Client: The target is an SHSP domain-containing protein from Candidatus Marsarchaeota.

Its sequence is: MLSAFMREAGEYSRAFYEVVLPPIDIYELGGQLVVEMDLAGFAKDNISIKATAHTLSVTAKREEKTDEVDGVYLRQRPSRIHRVIRLPVDVDETVEPTAKYENGVLTVKLTMKGAKRVRIE

The starting nanobody, numbered sequentially like the target rather than by an antibody scheme, is: QVQLVETGGGLVQPGGSLRLSCTASGFPDNVGNMYWVRQAPGKGLEWLSEIDELEGITSYADSVKGRFTISRDNAKNTLYLQMNSLQPDDTAVYFCAKEYIDYDSGSPPGLYWGQGTQVTVSS

Co-folded model of the target and the binder:
Amino acid sequence: MLSAFMREAGEYSRAFYEVVLPPIDIYELGGQLVVEMDLAGFAKDNISIKATAHTLSVTAKREEKTDEVDGVYLRQRPSRIHRVIRLPVDVDETVEPTAKYENGVLTVKLTMKGAKRVRIE
Amino acid sequence: QVQLVETGGGLVQPGGSLRLSCTASGFPDNVGNMYWVRQAPGKGLEWLSEIDELEGITSYADSVKGRFTISRDNAKNTLYLQMNSLQPDDTAVYFCAKEYIDYDSGSPPGLYWGQGTQVTVSS
């Protein structure tokens, strides 16, 4: 009885967080568009990133600890994330984006369209 | 101004089917996820289904998997939820929602909601 009640409450809370997470910051730095996402708890190998000139898609999955626990009182942390973000400026698709995952934060850097490389000799 | 309008709710007998529609207007493109969410009497929000409009990738809550199908008609800018094998505990207000970031207007980025449509499953 308690486990069934807690599971149902957890599903409502988790479903909400699956929609509103991750929190995202987007800014420009040095001709790059930088997207930072709070994405704690996912293994690096289970994060997939795709970019177009106009969008950034991030997918992440993790396994649940259902079989390892005696009971659940609350479960809010998502086990899956899928976000497609419309970018505020166009990016150059011919330049491969870079990504870093550190301290639970995913940082994606994309080259803005029209940026020029200047060589200093 | 962005707007989402749900239609297609109503009264249906157990085992019956309904198709909900959500028409989006005022959005500049099809980027961002769209969702179906319901709220049963005396309960919190239950997120049912999601579609990535760009790639068409869908997902479903376990409670509706196999019975509900999310789809989209890009020409009509309309999101659908086909609901089959309805049971009394599917009774709820059903909402469509869309993630949207407006970089130009100063409006907060976030999740935009329709008004909801009532579905009642009763003998």

Consultant: Every structure and outcome here is a model's prediction, with nothing measured.

Client: True or false: D29→Q, E99→Y and Y103→F together boost the nanobody's predicted affinity.

Consultant: False; predicted affinity goes down, and the start remains the incumbent. Binder D29 and E99 form salt bridges with target R86 and R83, respectively, while binder Y103 lies against target I26, R86, L87 and P88 and hydrogen-bonds to the R86 backbone. The replacements remove both charges and the Y103 hydroxyl, but the mutant cannot be placed reliably, so the cause is uncertain.

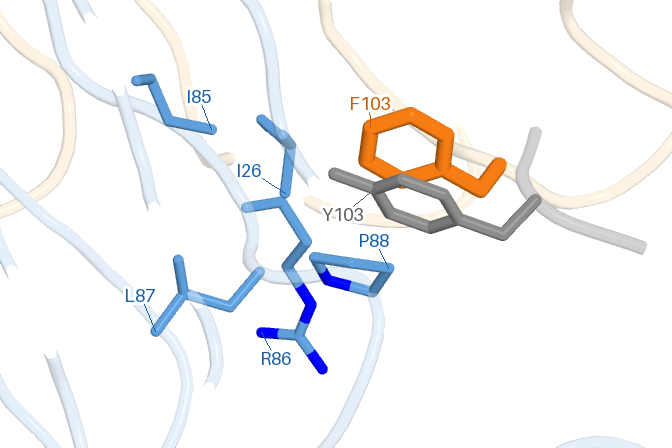
Binder Y103→F is shown near target I26, R86, L87 and P88, with the old side chain gray, the new one orange and target residues blue. In every panel, a dashed line is a polar contact in that particular model; the text counts only contacts that most of the models share.

Client: Say what D29→Y, N33→T and E55→W do to the interaction.

Consultant: They tighten the modelled interaction, making this the incumbent. In CDR2, binder position 55 trades a salt bridge with target K50 for a broad ring against K50 and T52 and a hydrogen bond to S57. In CDR1, Y29 rests on target R86 without the old salt bridge, and T33 loses the hydrogen bond to the target H82 backbone. The binder shifts, bringing its V31 and L54 onto target V84. No replacement can take sole credit.

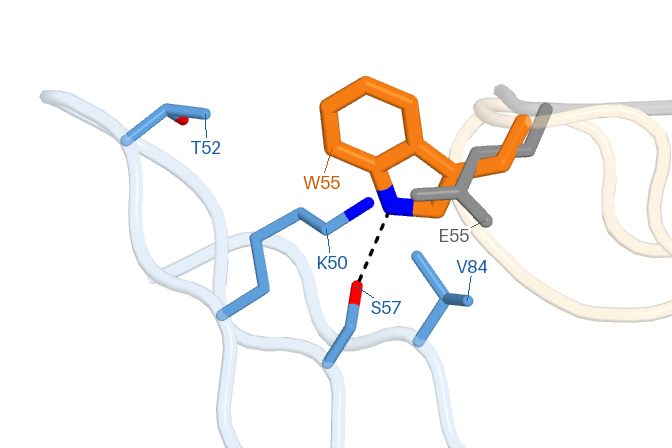
Binder E55→W is shown with target K50, T52, S57 and V84.

Client: Explain what T33→N does to binding.

Consultant: It enhances predicted binding and is carried forward. Threonine only grazes target H82, whereas asparagine regains the hydrogen bond to its backbone. The amide's longer reach probably explains the gain, which comes even though binder E99 and W113 lose packing against target R83 and F5.

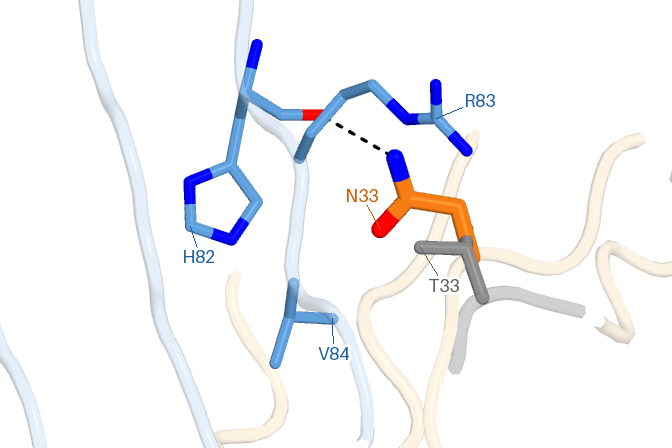
Binder T33→N is shown with target H82, R83 and V84.

Client: What's the verdict on Y29→F, W55→E and G110→T?

Consultant: Unfavourable, with much weaker predicted binding; the incumbent stays. Binder F29 loses its hold on target R86, and E55 exchanges tryptophan's contacts for a salt bridge with target K50. In CDR3, G110's backbone hydrogen bond to target Y17 gives way to a faint contact with R83. Any of these losses could contribute.

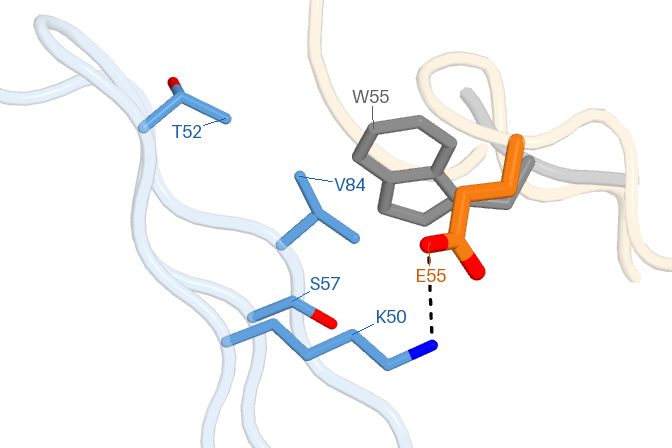
Binder W55→E is shown with target K50, T52, S57 and V84.

Client: True or false: Y29→D alone raises predicted affinity.

Consultant: False; computed affinity falls sharply, so the incumbent keeps Y29. Aspartate still lies against target R86 and adds a salt bridge to it, so the contacts do not explain the fall.

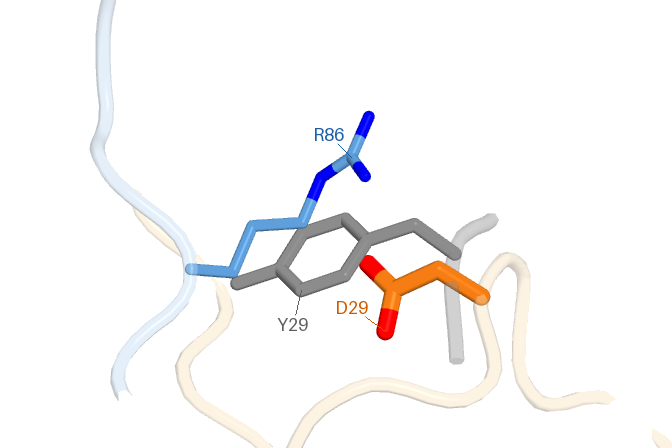
Binder Y29→D is shown beside target R86.

Client: Say what W55→Y, Y103→H and G110→R do to the interaction.

Consultant: They loosen it greatly in the prediction and are dropped. In the incumbent, W55 meets target K50, T52 and S57, Y103 covers target I26, L87 and P88, and G110 bonds to target Y17. Smaller rings may cover less surface, and arginine may not fit where glycine does, but there is no dependable bound structure to check this against.

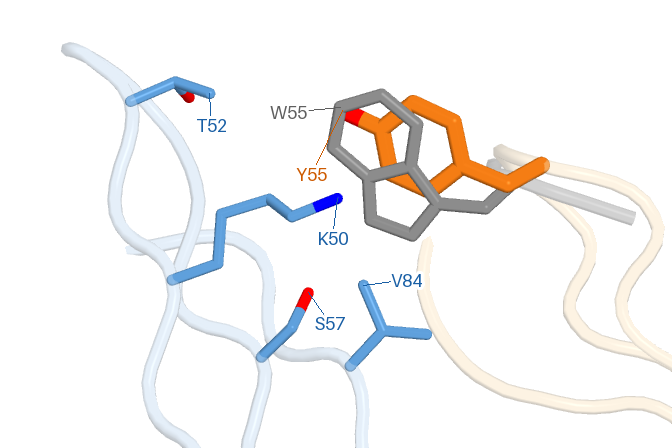
Binder W55→Y is overlaid on the incumbent's pose, with target K50, T52, S57 and V84.

Client: Explain what D52→I, L54→Y and L111→F do to binding.

Consultant: They severely impair predicted binding, and the incumbent stands. Binder D52 hydrogen-bonds to target H82, L54 touches target T55 and V84, and L111 in CDR3 nestles against target S13, F16 and Y17. Isoleucine's side chain cannot hydrogen-bond, and the rings may crowd the leucine sites, though the mutant's placement is too uncertain to tell.

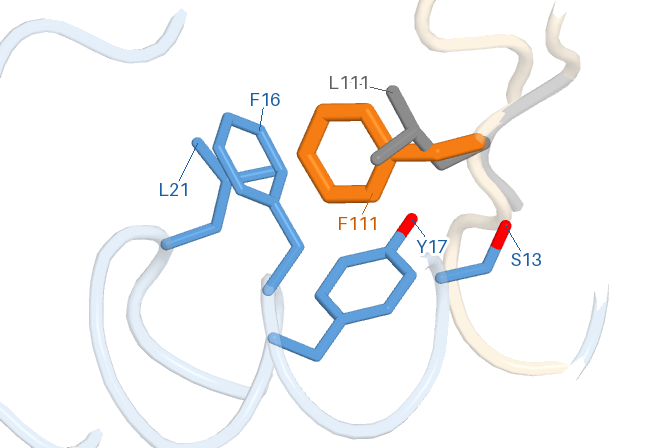
Binder L111→F is overlaid on the incumbent's pose, with target S13, F16, Y17 and L21.

Client: What's the verdict on Y29→D, Y35→F and E99→N?

Consultant: Favourable: predicted binding improves, and all three enter the incumbent. The binder repositions, and its ring at 35 moves from target F16 and L21 to V19 and R83. Binder N99 gives up the salt bridge to target R83, stays against L21 and hydrogen-bonds to the V19 backbone. Binder N33 adds a bond to the target V84 backbone, and D29 pairs with target R86. Since Y29→D is harmful alone, its companions probably outweigh or alter its effect.

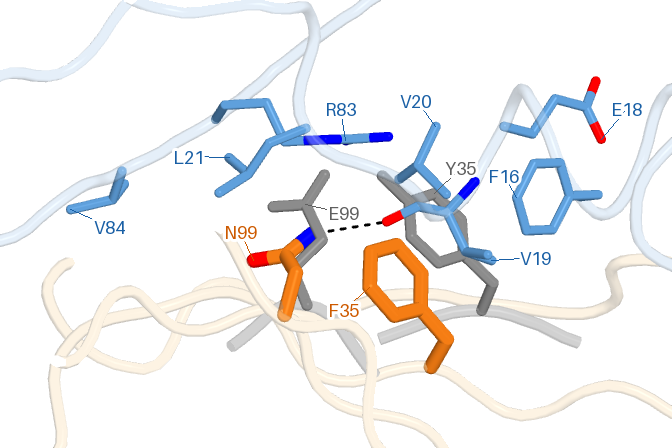
Binder E99→N and Y35→F are shown with target F16, V19, L21 and R83.

Client: True or false: E50→L, Y100→F and L111→Y boost predicted affinity.

Consultant: False; it is expected to drop steeply, so none is kept. Binder L50 touches target H82 but cannot retain glutamate's salt bridge to R83. Binder position 100, previously without a lasting contact, just brushes that arginine, while position 111 swaps target V19 for V20. Binder N33 and F35 also come off target R83, suggesting a disturbed cluster around it.

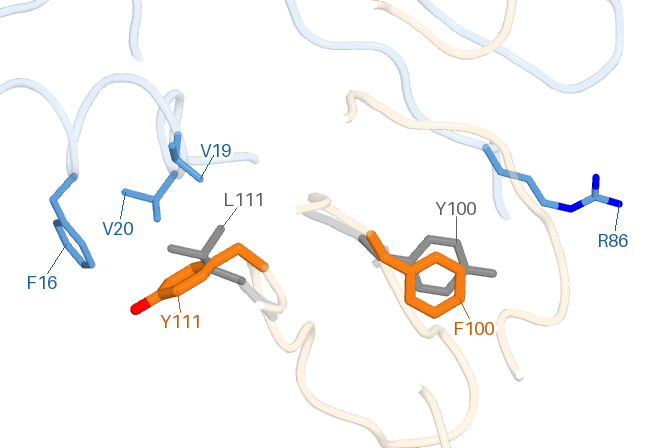
Binder L111→Y and Y100→F are shown with target F16, V19, V20 and R86.

Client: Say what F35→Y does to the interaction.

Consultant: It loosens the modelled interaction, so F35 stays. Tyrosine keeps contact with target V19 but loses R83. Binder N33 also leaves that arginine, and V31 slips off target V84 and I85. As only a hydroxyl is added, this arrangement seems to suit a plain nonpolar ring.

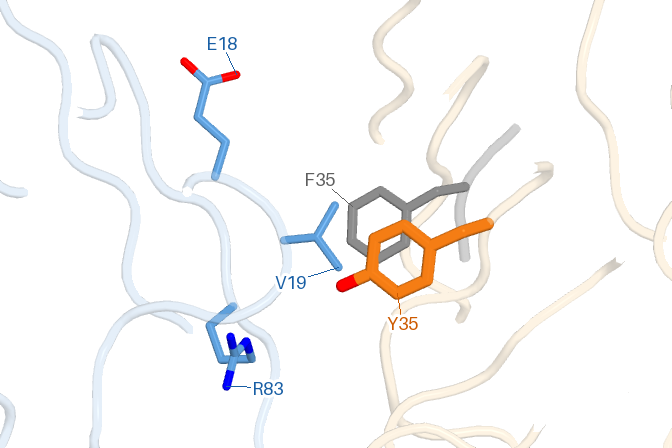
Binder F35→Y is shown with target E18, V19 and R83.

Client: Explain what L54→F, N99→D and Y100→A do to binding.

Consultant: They impair predicted binding heavily and are set aside. Binder F54 moves from target V84 to T52, still touching T55. Binder D99 gains a salt bridge with target R83 but loses the V19 backbone bond, plausibly because aspartate lacks asparagine's hydrogen-bond donor. Binder position 100 has no stable contact either way.

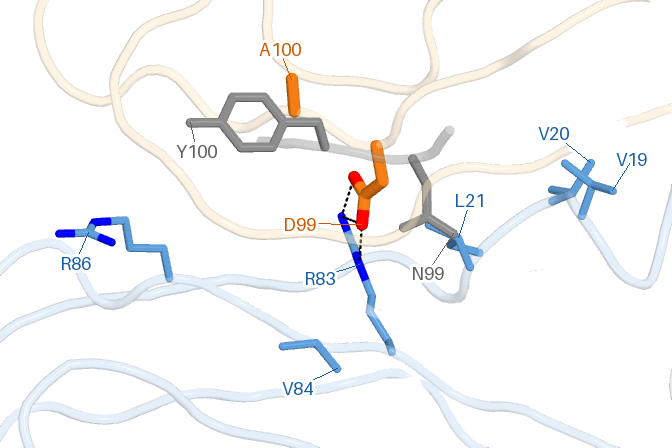
Binder N99→D and Y100→A are shown with target V19, L21, R83 and R86.

Client: What's the verdict on V31→M, F35→D and W55→D?

Consultant: Unfavourable, with far weaker computed binding; the incumbent holds. Its V31 fits against target T55, V84, I85 and R86, where methionine may be too long. The aspartates remove the rings covering target V19 and R83 and target K50 and T52. Lost packing is plausible, but no trustworthy complex emerges for this mutant.

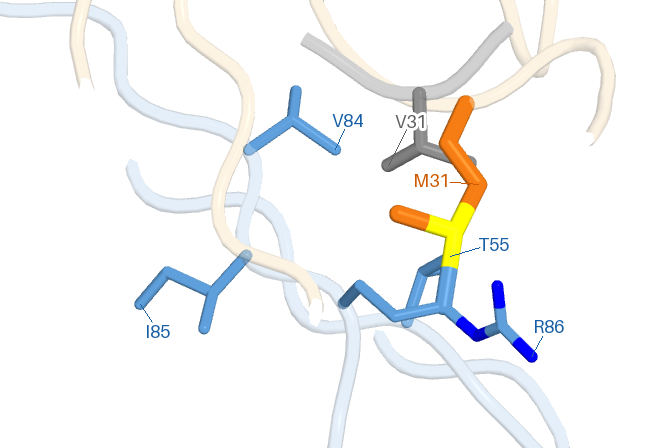
Binder V31→M is shown with target T55, V84, I85 and R86.

Client: True or false: F35→Y, L54→V and N99→D increase predicted affinity.

Consultant: False; modelled affinity goes far down, leaving the incumbent in place. The binder shifts, with Y35 only skimming target L21 and H82 and the shorter V54 losing target T55. Binder D99 again trades the target V19 backbone bond for an R83 salt bridge. F35→Y hurts alone, but the others' shares are unresolved.

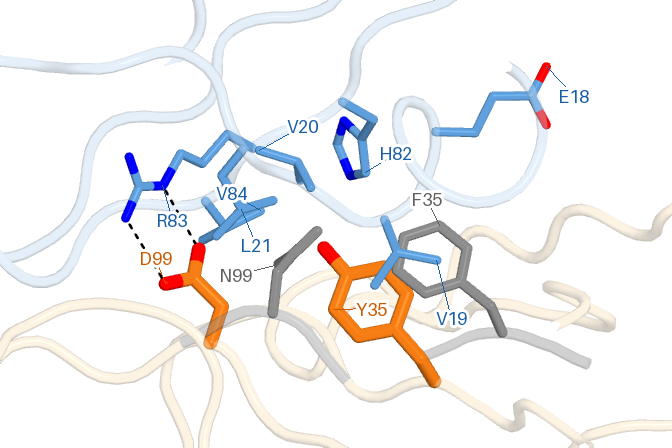
Binder N99→D and F35→Y are shown with target V19, L21, H82 and R83.

Client: Say what N33→L, F35→Y and W55→E do to the interaction.

Consultant: They loosen the predicted interaction greatly and are not retained. Binder L33 touches target H82 and V84 but has no amide to bond with their backbones. Binder Y35 loses target R83, and E55 offers only a salt bridge to target K50 in place of tryptophan's broader contact. These losses may add up.

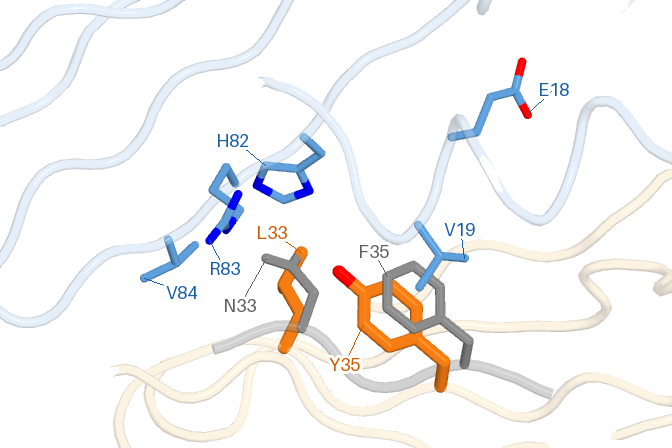
Binder N33→L and F35→Y are shown with target V19, H82, R83 and V84.

Client: Explain what F35→Y, L54→V and I57→E do to binding.

Consultant: They strongly impair expected binding, so the incumbent is unchanged. Binder Y35 again loses target R83, although V54 keeps both target T55 and V84. Binder position 57 leaves target H82 for a salt bridge with K50, and binder E50 loses its bridge to target R83. The new charge pair apparently cannot compensate.

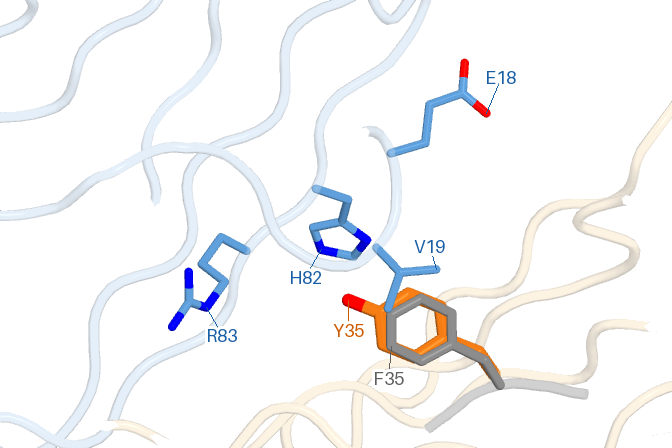
Binder F35→Y is shown with target E18, V19, H82 and R83.

Client: Which design ranks best overall?

Consultant: The one differing from the start by Y35→F, E55→W and E99→N. Its predicted binding is far better, and its modelled interface is moderately confident.

Its sequence is: QVQLVETGGGLVQPGGSLRLSCTASGFPDNVGNMFWVRQAPGKGLEWLSEIDELWGITSYADSVKGRFTISRDNAKNTLYLQMNSLQPDDTAVYFCAKNYIDYDSGSPPGLYWGQGTQVTVSS

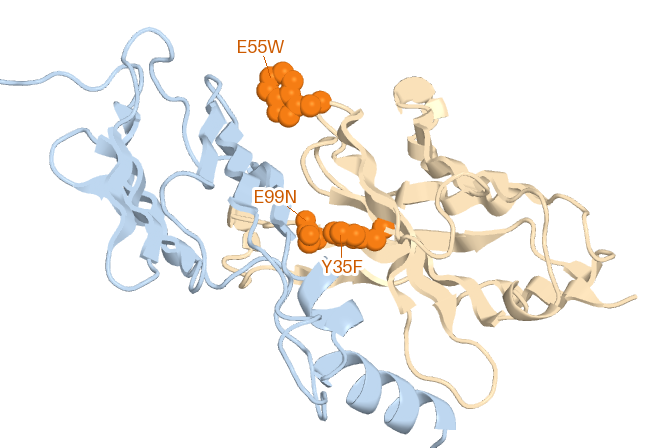
The whole final complex is shown with the target pale blue, the binder pale orange and side chains that differ from the start as orange spheres.

Client: What does this target want from a binder?

Consultant: The predictions favour nonpolar packing combined with hydrogen bonds to the target's backbone. The clearest evidence, from single replacements, supports asparagine at binder 33, against the target strand from H82 to V84, and phenylalanine at binder 35, against target V19 and R83. Combined replacements also point to tryptophan at binder 55, over target K50 and T52, and a neutral amide at binder 99, reaching the target V19 backbone.

Around these, the favoured binder keeps aliphatic V31, L54, I57 and L111, aromatic Y103 on the patch around target L87, and acidic E50 and D52 facing target R83 and H82, though none is varied alone. The preference at binder 29 appears to depend on its surroundings.

The predictions argue against threonine at binder 33, a hydroxyl at 35 and, less directly, acids at 55, 57 or 99. Although the site is rich in basic residues, mutants that trade packing or a backbone hydrogen bond for a salt bridge repeatedly rank lower.